The target is a YdeI/OmpD-associated family protein from Chloroflexota, possibly a single domain of it. Its site is a mostly helical face, rich in arginine, with a few hydrophobic side chains and adjoining loops. All structures and outcomes here are computed, and none rests on a binding measurement.

Target sequence: MNNKLGQPVSDDLALAIQGNVQRLAMWRALRPSCQRGYVRLITEAKRPETRQRRIERVLKMTADYYQRHHQSHQETLKSSKIAS

Starting binder, a 94-residue minibinder: NEEEALEDFKSLFRIFARYAIKFDRSFYRQLRNEFRRLMRSNLSPLEKLLRFENFAFGNAGYLLHEMMERAEEEFDEEEEEEIEEEIEEEIEAQ

Here is the predicted structure of the unmutated complex.
Amino acid sequence: MNNKLGQPVSDDLALAIQGNVQRLAMWRALRPSCQRGYVRLITEAKRPETRQRRIERVLKMTADYYQRHHQSHQETLKSSKIAS
Amino acid sequence: NEEEALEDFKSLFRIFARYAIKFDRSFYRQLRNEFRRLMRSNLSPLEKLLRFENFAFGNAGYLLHEMMERAEEEFDEEEEEEIEEEIEEEIEAQ
């Protein structure tokens, strides 16, 4: 499912991500299966209040994943620097 | 409205259950037990939804992410249909 911009996200999720450079980077780091699953979680919500809460939870889960990935990347960078 | 809240409650169960049935049957049993407990309660549909959200995301948000990553190995169409049928039967039984 694509938004009005042809992206594989809903319009409201797209607005929440595109208005923040950090959030866009974190979203792009997700595997495609995660992106699709998160979009489904948001788009199945019937109530606007539910949909907003799901966007917030998706953003938190995405950020938590990025932090784990970023920490692993920092450890890799340290190892490379030491070896050089 | 209450009908939409009930549908959002059921939808959240479907989403977590879809992955848990395949990847973590122990978690699926916990998820199913909480779903049954709330469905049997006299709580309003909105209260059922909010409590289930806290249960599922508070206890299992990390697990949901992990299971979605594993789903990169796609379900085949027949397996997905069997899983969806099992979940719908559980929902209807309540």

The binder's first helix lies against target Leu41, Glu44 and the Ala45–Arg47 loop. Its third helix runs from target Arg53 past Met61 to Cys34 and Arg31. Each step makes swaps in the template, the best binder so far, and is judged against it.

Step 1, p.Asp8Leu/p.Tyr62His/p.Glu66Asp, is computed to be strongly unfavorable. Binder Asp8 hydrogen-bonds to the backbone of target Lys46 and Arg47 and to Thr50; leucine packs there but cannot accept those bonds, a likely cost. In the third helix, His62 largely loses the packing on target Arg68, although Asp66 gains a salt bridge to it.

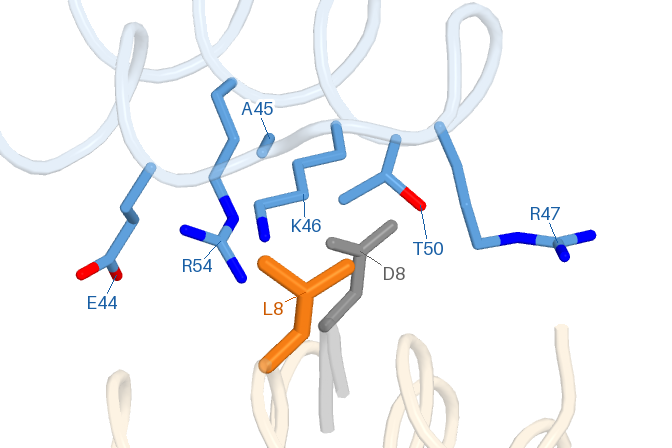
Binder p.Asp8Leu beside target Lys46, Arg47 and Thr50, with the old side chain gray, the new one orange and target residues blue. Only one of the repeated predictions is pictured each time, with dashes for its possible hydrogen bonds; some don't hold up in repeat predictions, and the text doesn't count them.

Step 2, p.Asp8Val/p.Leu12Asn/p.Met68Gln, is far inferior by the score, and no reliable complex emerges. The binder gives up the Asp8 carboxylate, the leucine resting on target Arg54, and the methionine covering target Cys34, Gly37 and Tyr38. Their separate costs are unknown.

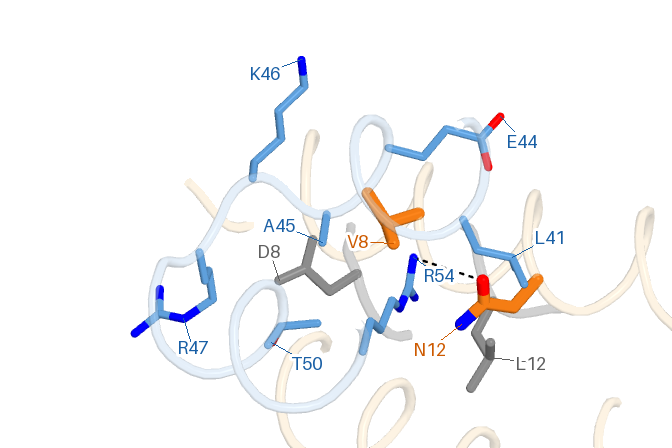
Binder p.Asp8Val/p.Leu12Asn near target Lys46, Arg47, Thr50 and Arg54.

In step 3, p.Asn1Ser/p.Arg18Tyr/p.Met68Asn, predicted affinity is higher. Binder Arg18 sits close to target Arg40, so replacing it may relieve repulsion, even though the tyrosine finds no lasting partner. Binder Asn68 hydrogen-bonds to the backbone of target Arg31 and packs on Cys34 and Tyr65, while the binder's first residue stays peripheral. All three swaps enter the template.

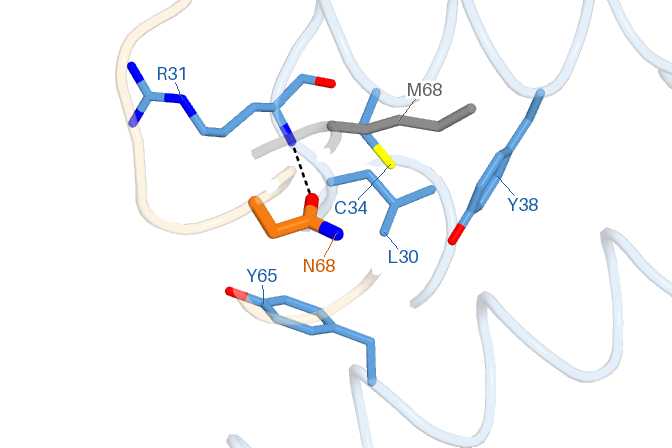
Binder p.Met68Asn near target Arg31, Cys34 and Tyr65, with the old binder laid onto the new pose.

Step 4, p.Ser1Thr/p.Glu7Ile/p.Asn54Gln, is computed to be unfavorable. Binder Asn54 hydrogen-bonds to target Arg57, and the longer glutamine only grazes it, perhaps because its amide is misplaced. Binder Ile7 gains packing on target Lys46 but removes a negative charge near that lysine. Binder Thr1 changes little.

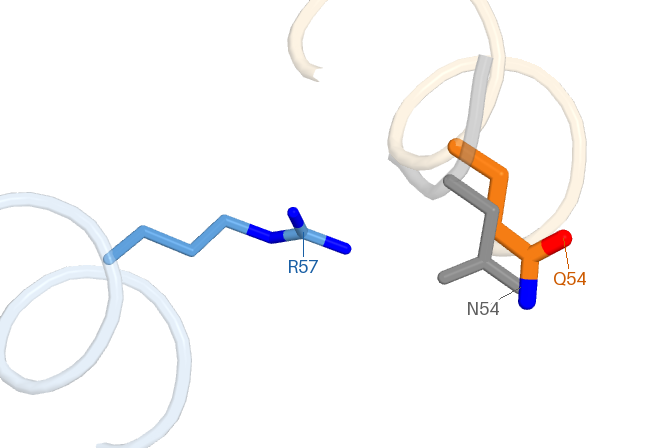
Binder p.Asn54Gln beside target Arg57.

Step 5, p.Leu49Met/p.Asn68Asp/p.Ala71Leu, is predicted to be damaging. Binder Asp68 trades the hydrogen bond with target Arg31 for bonds to Ser33 and Cys34. Binder Met49 reaches target Thr50, and Leu71 stays marginal. Elsewhere, binder Phe57 and Leu64 lose packing on target Arg54 and Met61 respectively, which may outweigh the gains.

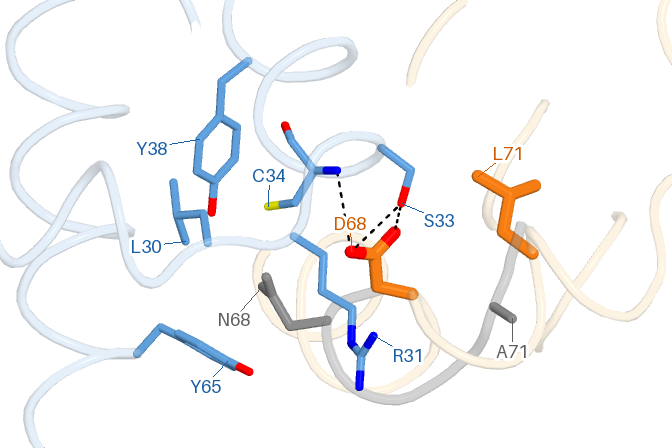
Binder p.Asn68Asp/p.Ala71Leu near target Arg31, Ser33 and Cys34.

With step 6, p.Asp8Ser/p.Asn54Asp/p.His65Phe, predicted affinity is much lower. Binder Asp54 forms a salt bridge with target Arg57, and Phe65 packs on target Met61, Tyr65 and Arg68. However, binder Ser8, short and uncharged, keeps none of the aspartate's hydrogen bonds around the target loop, the likeliest source of the loss.

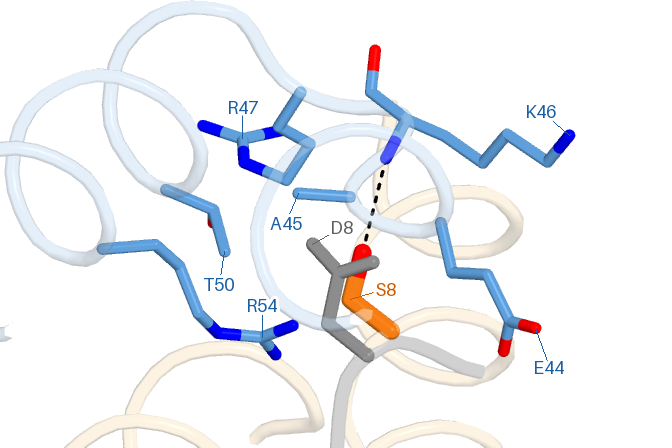
Binder p.Asp8Ser beside target Lys46, Arg47 and Thr50.

Step 7, p.Glu4Gln/p.Glu53Val/p.Arg70Trp, is computed to be highly unfavorable, and the binder cannot be placed with confidence. Valine cannot reproduce the salt bridges from binder Glu53 to target Arg53 and Arg54, a plausible cause. The other swaps neutralize a binder residue lying on target Lys46 and Arg47 and put a bulky ring at the fringe near target Arg31.

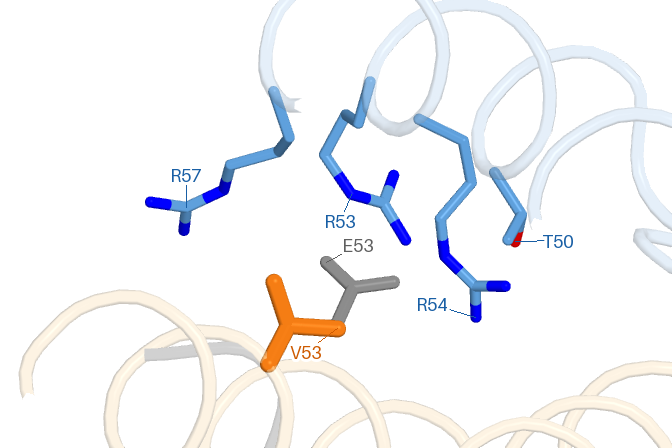
Binder p.Glu53Val near target Arg53 and Arg54, with the variant laid onto the earlier pose.

Step 8, p.Ala5Met/p.Arg14Lys/p.Ile15Lys, is inferior by the score. Binder Ile15 packs on target Arg40, Leu41 and Glu44. Lysine keeps the Leu41 contact and pairs with Glu44, but binder Ser11 loses its hydrogen bond to that glutamate, and a charge may suit this partly hydrophobic spot poorly. Binder Met5 gains packing on target Arg47; Lys14 has no steady partner.

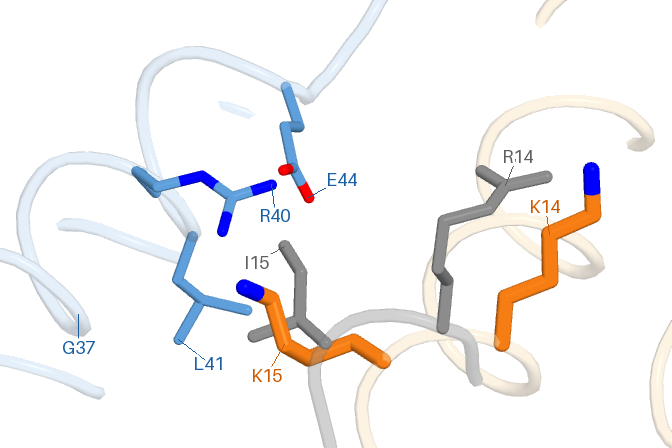
Binder p.Ile15Lys/p.Arg14Lys near target Arg40, Leu41 and Glu44.

Predicted affinity is lower in step 9, p.Asp8Glu/p.Ile15Gln/p.Leu50Arg. Binder Glu8 preserves the loop hydrogen bonds and adds a salt bridge to target Arg47, so the trouble may lie elsewhere. Binder Gln15 puts a polar group against target Leu41, and binder Arg50 brings a positive charge up to target Arg53.

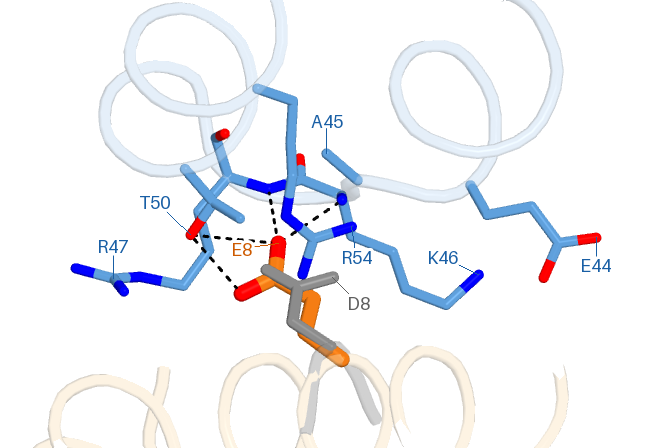
Binder p.Asp8Glu beside target Lys46, Arg47 and Thr50.

Step 10, p.Glu4Pro/p.Glu7Asp/p.Ala71Val, is predicted to be tolerated, with no clear change. Binder Pro4 keeps packing on target Arg47 but leaves Lys46, which binder Asp7 picks up through a salt bridge, possibly an even exchange. Binder Val71 remains at the edge. The template is retained.

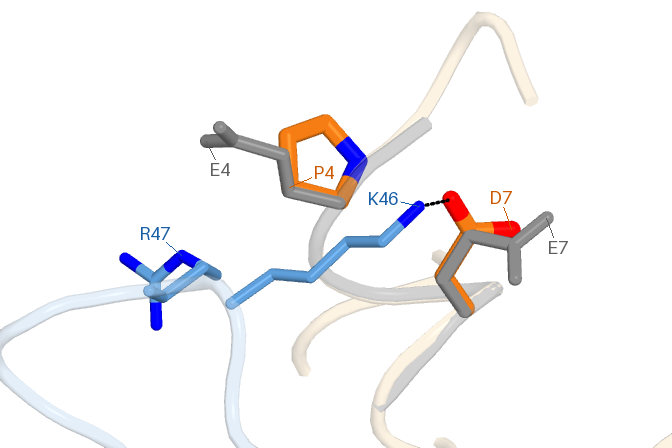
Binder p.Glu4Pro/p.Glu7Asp beside target Lys46 and Arg47.

Step 11, p.Ala60Glu/p.Asn68Met/p.Ala71Phe, is about level by the score and is not adopted. Binder Met68 again covers target Cys34, Gly37 and Tyr38, but binder Asn54 loses its bond to target Arg57. Binder Glu60 meets both an attractive charge, target Lys60, and a repulsive one, Asp64, which may cancel. Binder Phe71 finds no stable contact.

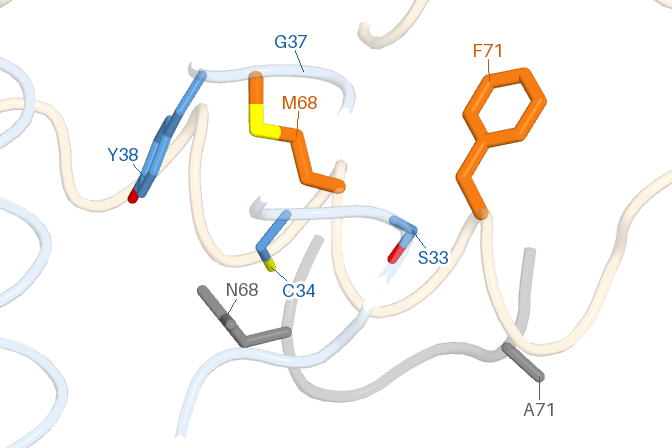
Binder p.Asn68Met/p.Ala71Phe near target Cys34, Gly37 and Tyr38, with the old binder laid onto the new pose.

Step 12, p.Glu4Leu/p.His65Pro/p.Asn68Met, is predicted to be advantageous. Binder His65 only brushes target Tyr65, whereas proline packs against both Tyr38 and Tyr65, beside the patch that binder Met68 covers. Binder Leu4 keeps the packing on target Lys46 and Arg47, and binder Tyr62 regains target Arg68. A compact nonpolar ring may suit the tyrosines, though no swap is isolated. All three join the template.

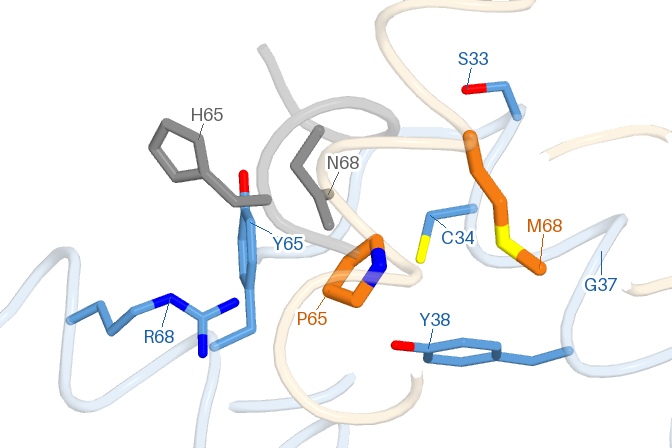
Binder p.Asn68Met/p.His65Pro near target Cys34, Tyr38 and Tyr65, with the old binder laid onto the new pose.

Step 13, p.Ile15Val/p.Asn54Glu/p.Pro65His, is computed to be unfavorable. The new side chains look reasonable: binder Val15 still meets target Arg40 and Leu41, Glu54 pairs with target Arg57, and His65 hydrogen-bonds to target Tyr38. The cost may come from neighbors, since binder Ser11 loses target Glu44 and binder Glu53 loses target Arg54.

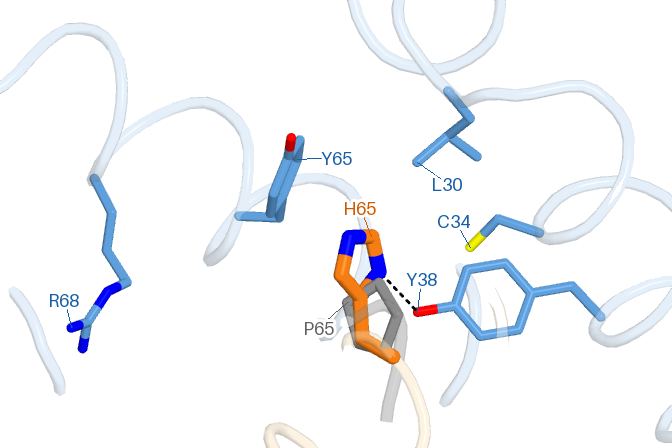
Binder p.Pro65His near target Cys34, Tyr38 and Tyr65.

For step 14, p.Ile15Met/p.Tyr62Ser/p.Glu69Asp, predicted affinity is essentially unchanged. Binder Met15 keeps nonpolar packing on target Arg40 and Leu41 and extends to Glu44. Binder Ser62 mostly lets go of target Arg68, while Asp69 leaves target Tyr65 for a salt bridge with Arg31 and a hydrogen bond to Ser33. Gains and losses appear to balance, and the template stays.

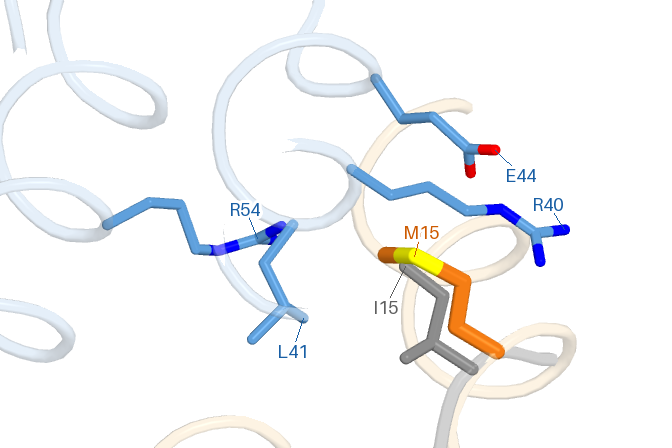
Binder p.Ile15Met beside target Arg40, Leu41 and Glu44.

Step 15, p.Ile15Val/p.Glu53Arg/p.Met68Phe, is predicted to be severely damaging. Reversing the charge at binder position 53 replaces salt bridges to target Arg53 and Arg54 with repulsion from Arg53, the most evident explanation. Binder Phe68 covers the same patch as methionine, and Val15 holds target Leu41 while shifting from Arg40 to Glu44.

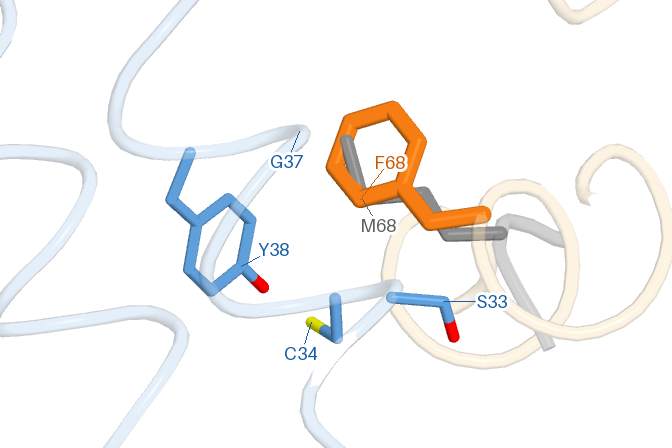
Binder p.Met68Phe over target Cys34, Gly37 and Tyr38.

Step 16, p.Asp8Ser/p.Phe57Gln/p.Tyr62Glu, is markedly inferior by the score and yields no credible pose. Besides losing Asp8 and the tyrosine on target Arg68, the binder loses Phe57, whose ring lies among target Leu41, Met61, Arg54 and Arg57. Glutamine is probably a poor filler for that largely nonpolar space.

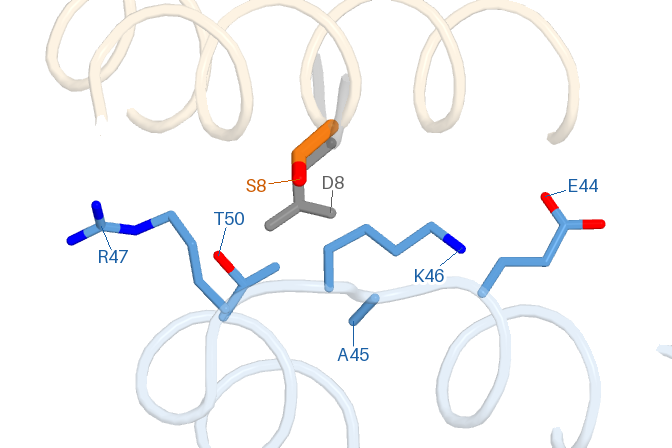
Binder p.Asp8Ser near target Lys46, Arg47 and Thr50, with the variant laid onto the earlier pose.

Step 17, p.Phe16Leu/p.Leu64Gln/p.Met68Ala, is computed to be neutral and is not carried forward. Binder Ala68 retains target Cys34 but not Gly37 or Tyr38, Gln64 loosens from target Met61, and Leu16 sheds only a faint contact with target Leu41. New hydrogen bonds from binder Tyr19 to the backbone of target Ser33 and Gly37 may compensate.

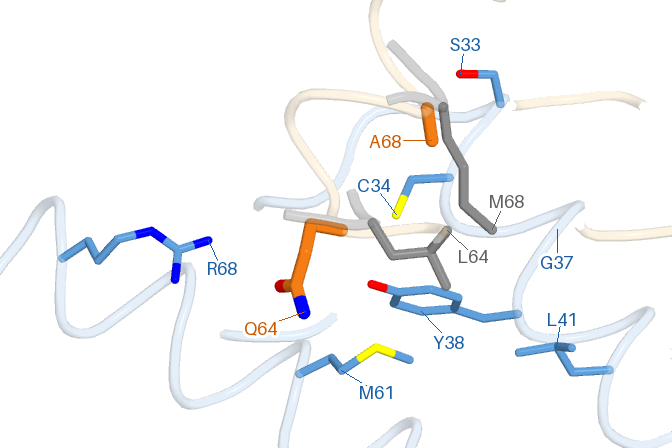
Binder p.Met68Ala/p.Leu64Gln near target Cys34, Tyr38 and Met61.

In step 18, p.Glu53Tyr/p.Phe57Tyr/p.Tyr62Gln, predicted affinity is far lower. The binder shifts, neither new tyrosine holds a steady contact, and Gln62 only skims target Arg68. Binder Leu12, Leu50 and Asn54 also lose their target arginines. Removing the carboxylate, adding a hydroxyl to the central ring, or both could be responsible.

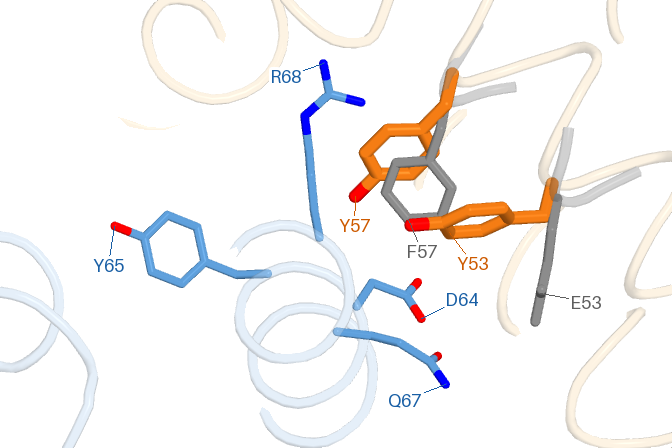
Binder p.Phe57Tyr/p.Glu53Tyr with target Asp64, Tyr65, Gln67 and Arg68, and the old binder laid onto the new pose.

The best design overall is the step 12 template, which is superior to the start by the score and has a confidently predicted interface. Its net changes are p.Asn1Ser/p.Glu4Leu/p.Arg18Tyr/p.His65Pro.

Final binder: SEELALEDFKSLFRIFAYYAIKFDRSFYRQLRNEFRRLMRSNLSPLEKLLRFENFAFGNAGYLLPEMMERAEEEFDEEEEEEIEEEIEEEIEAQ

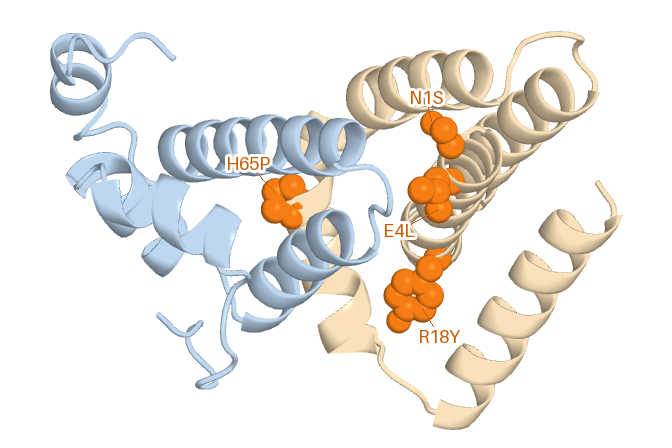
The whole final complex, with the target pale blue, the binder pale orange and side chains that differ from the start as orange spheres.

Because swaps always come in groups, preferences at single positions are inferences. The predictions favor a carboxylate at binder position 8, facing the backbone of target Lys46 and Arg47 and the side chain of Thr50, and glutamate at binder position 53, against target Arg53 and Arg54. They favor binder Phe57 over target Leu41 and Met61, isoleucine or methionine at binder position 15, and binder Asn54 beside target Arg57. Binder Pro65 on the target's tyrosines belongs to the best combination, while binder positions 4, 62, 68 and 71 accept some variety.

The predictions argue against neutralizing either key carboxylate, putting polar groups at binder position 57, or placing positive charge near the target's arginines, as at binder positions 18, 50 and 53. New salt bridges do not appear to make up for losing the core contacts.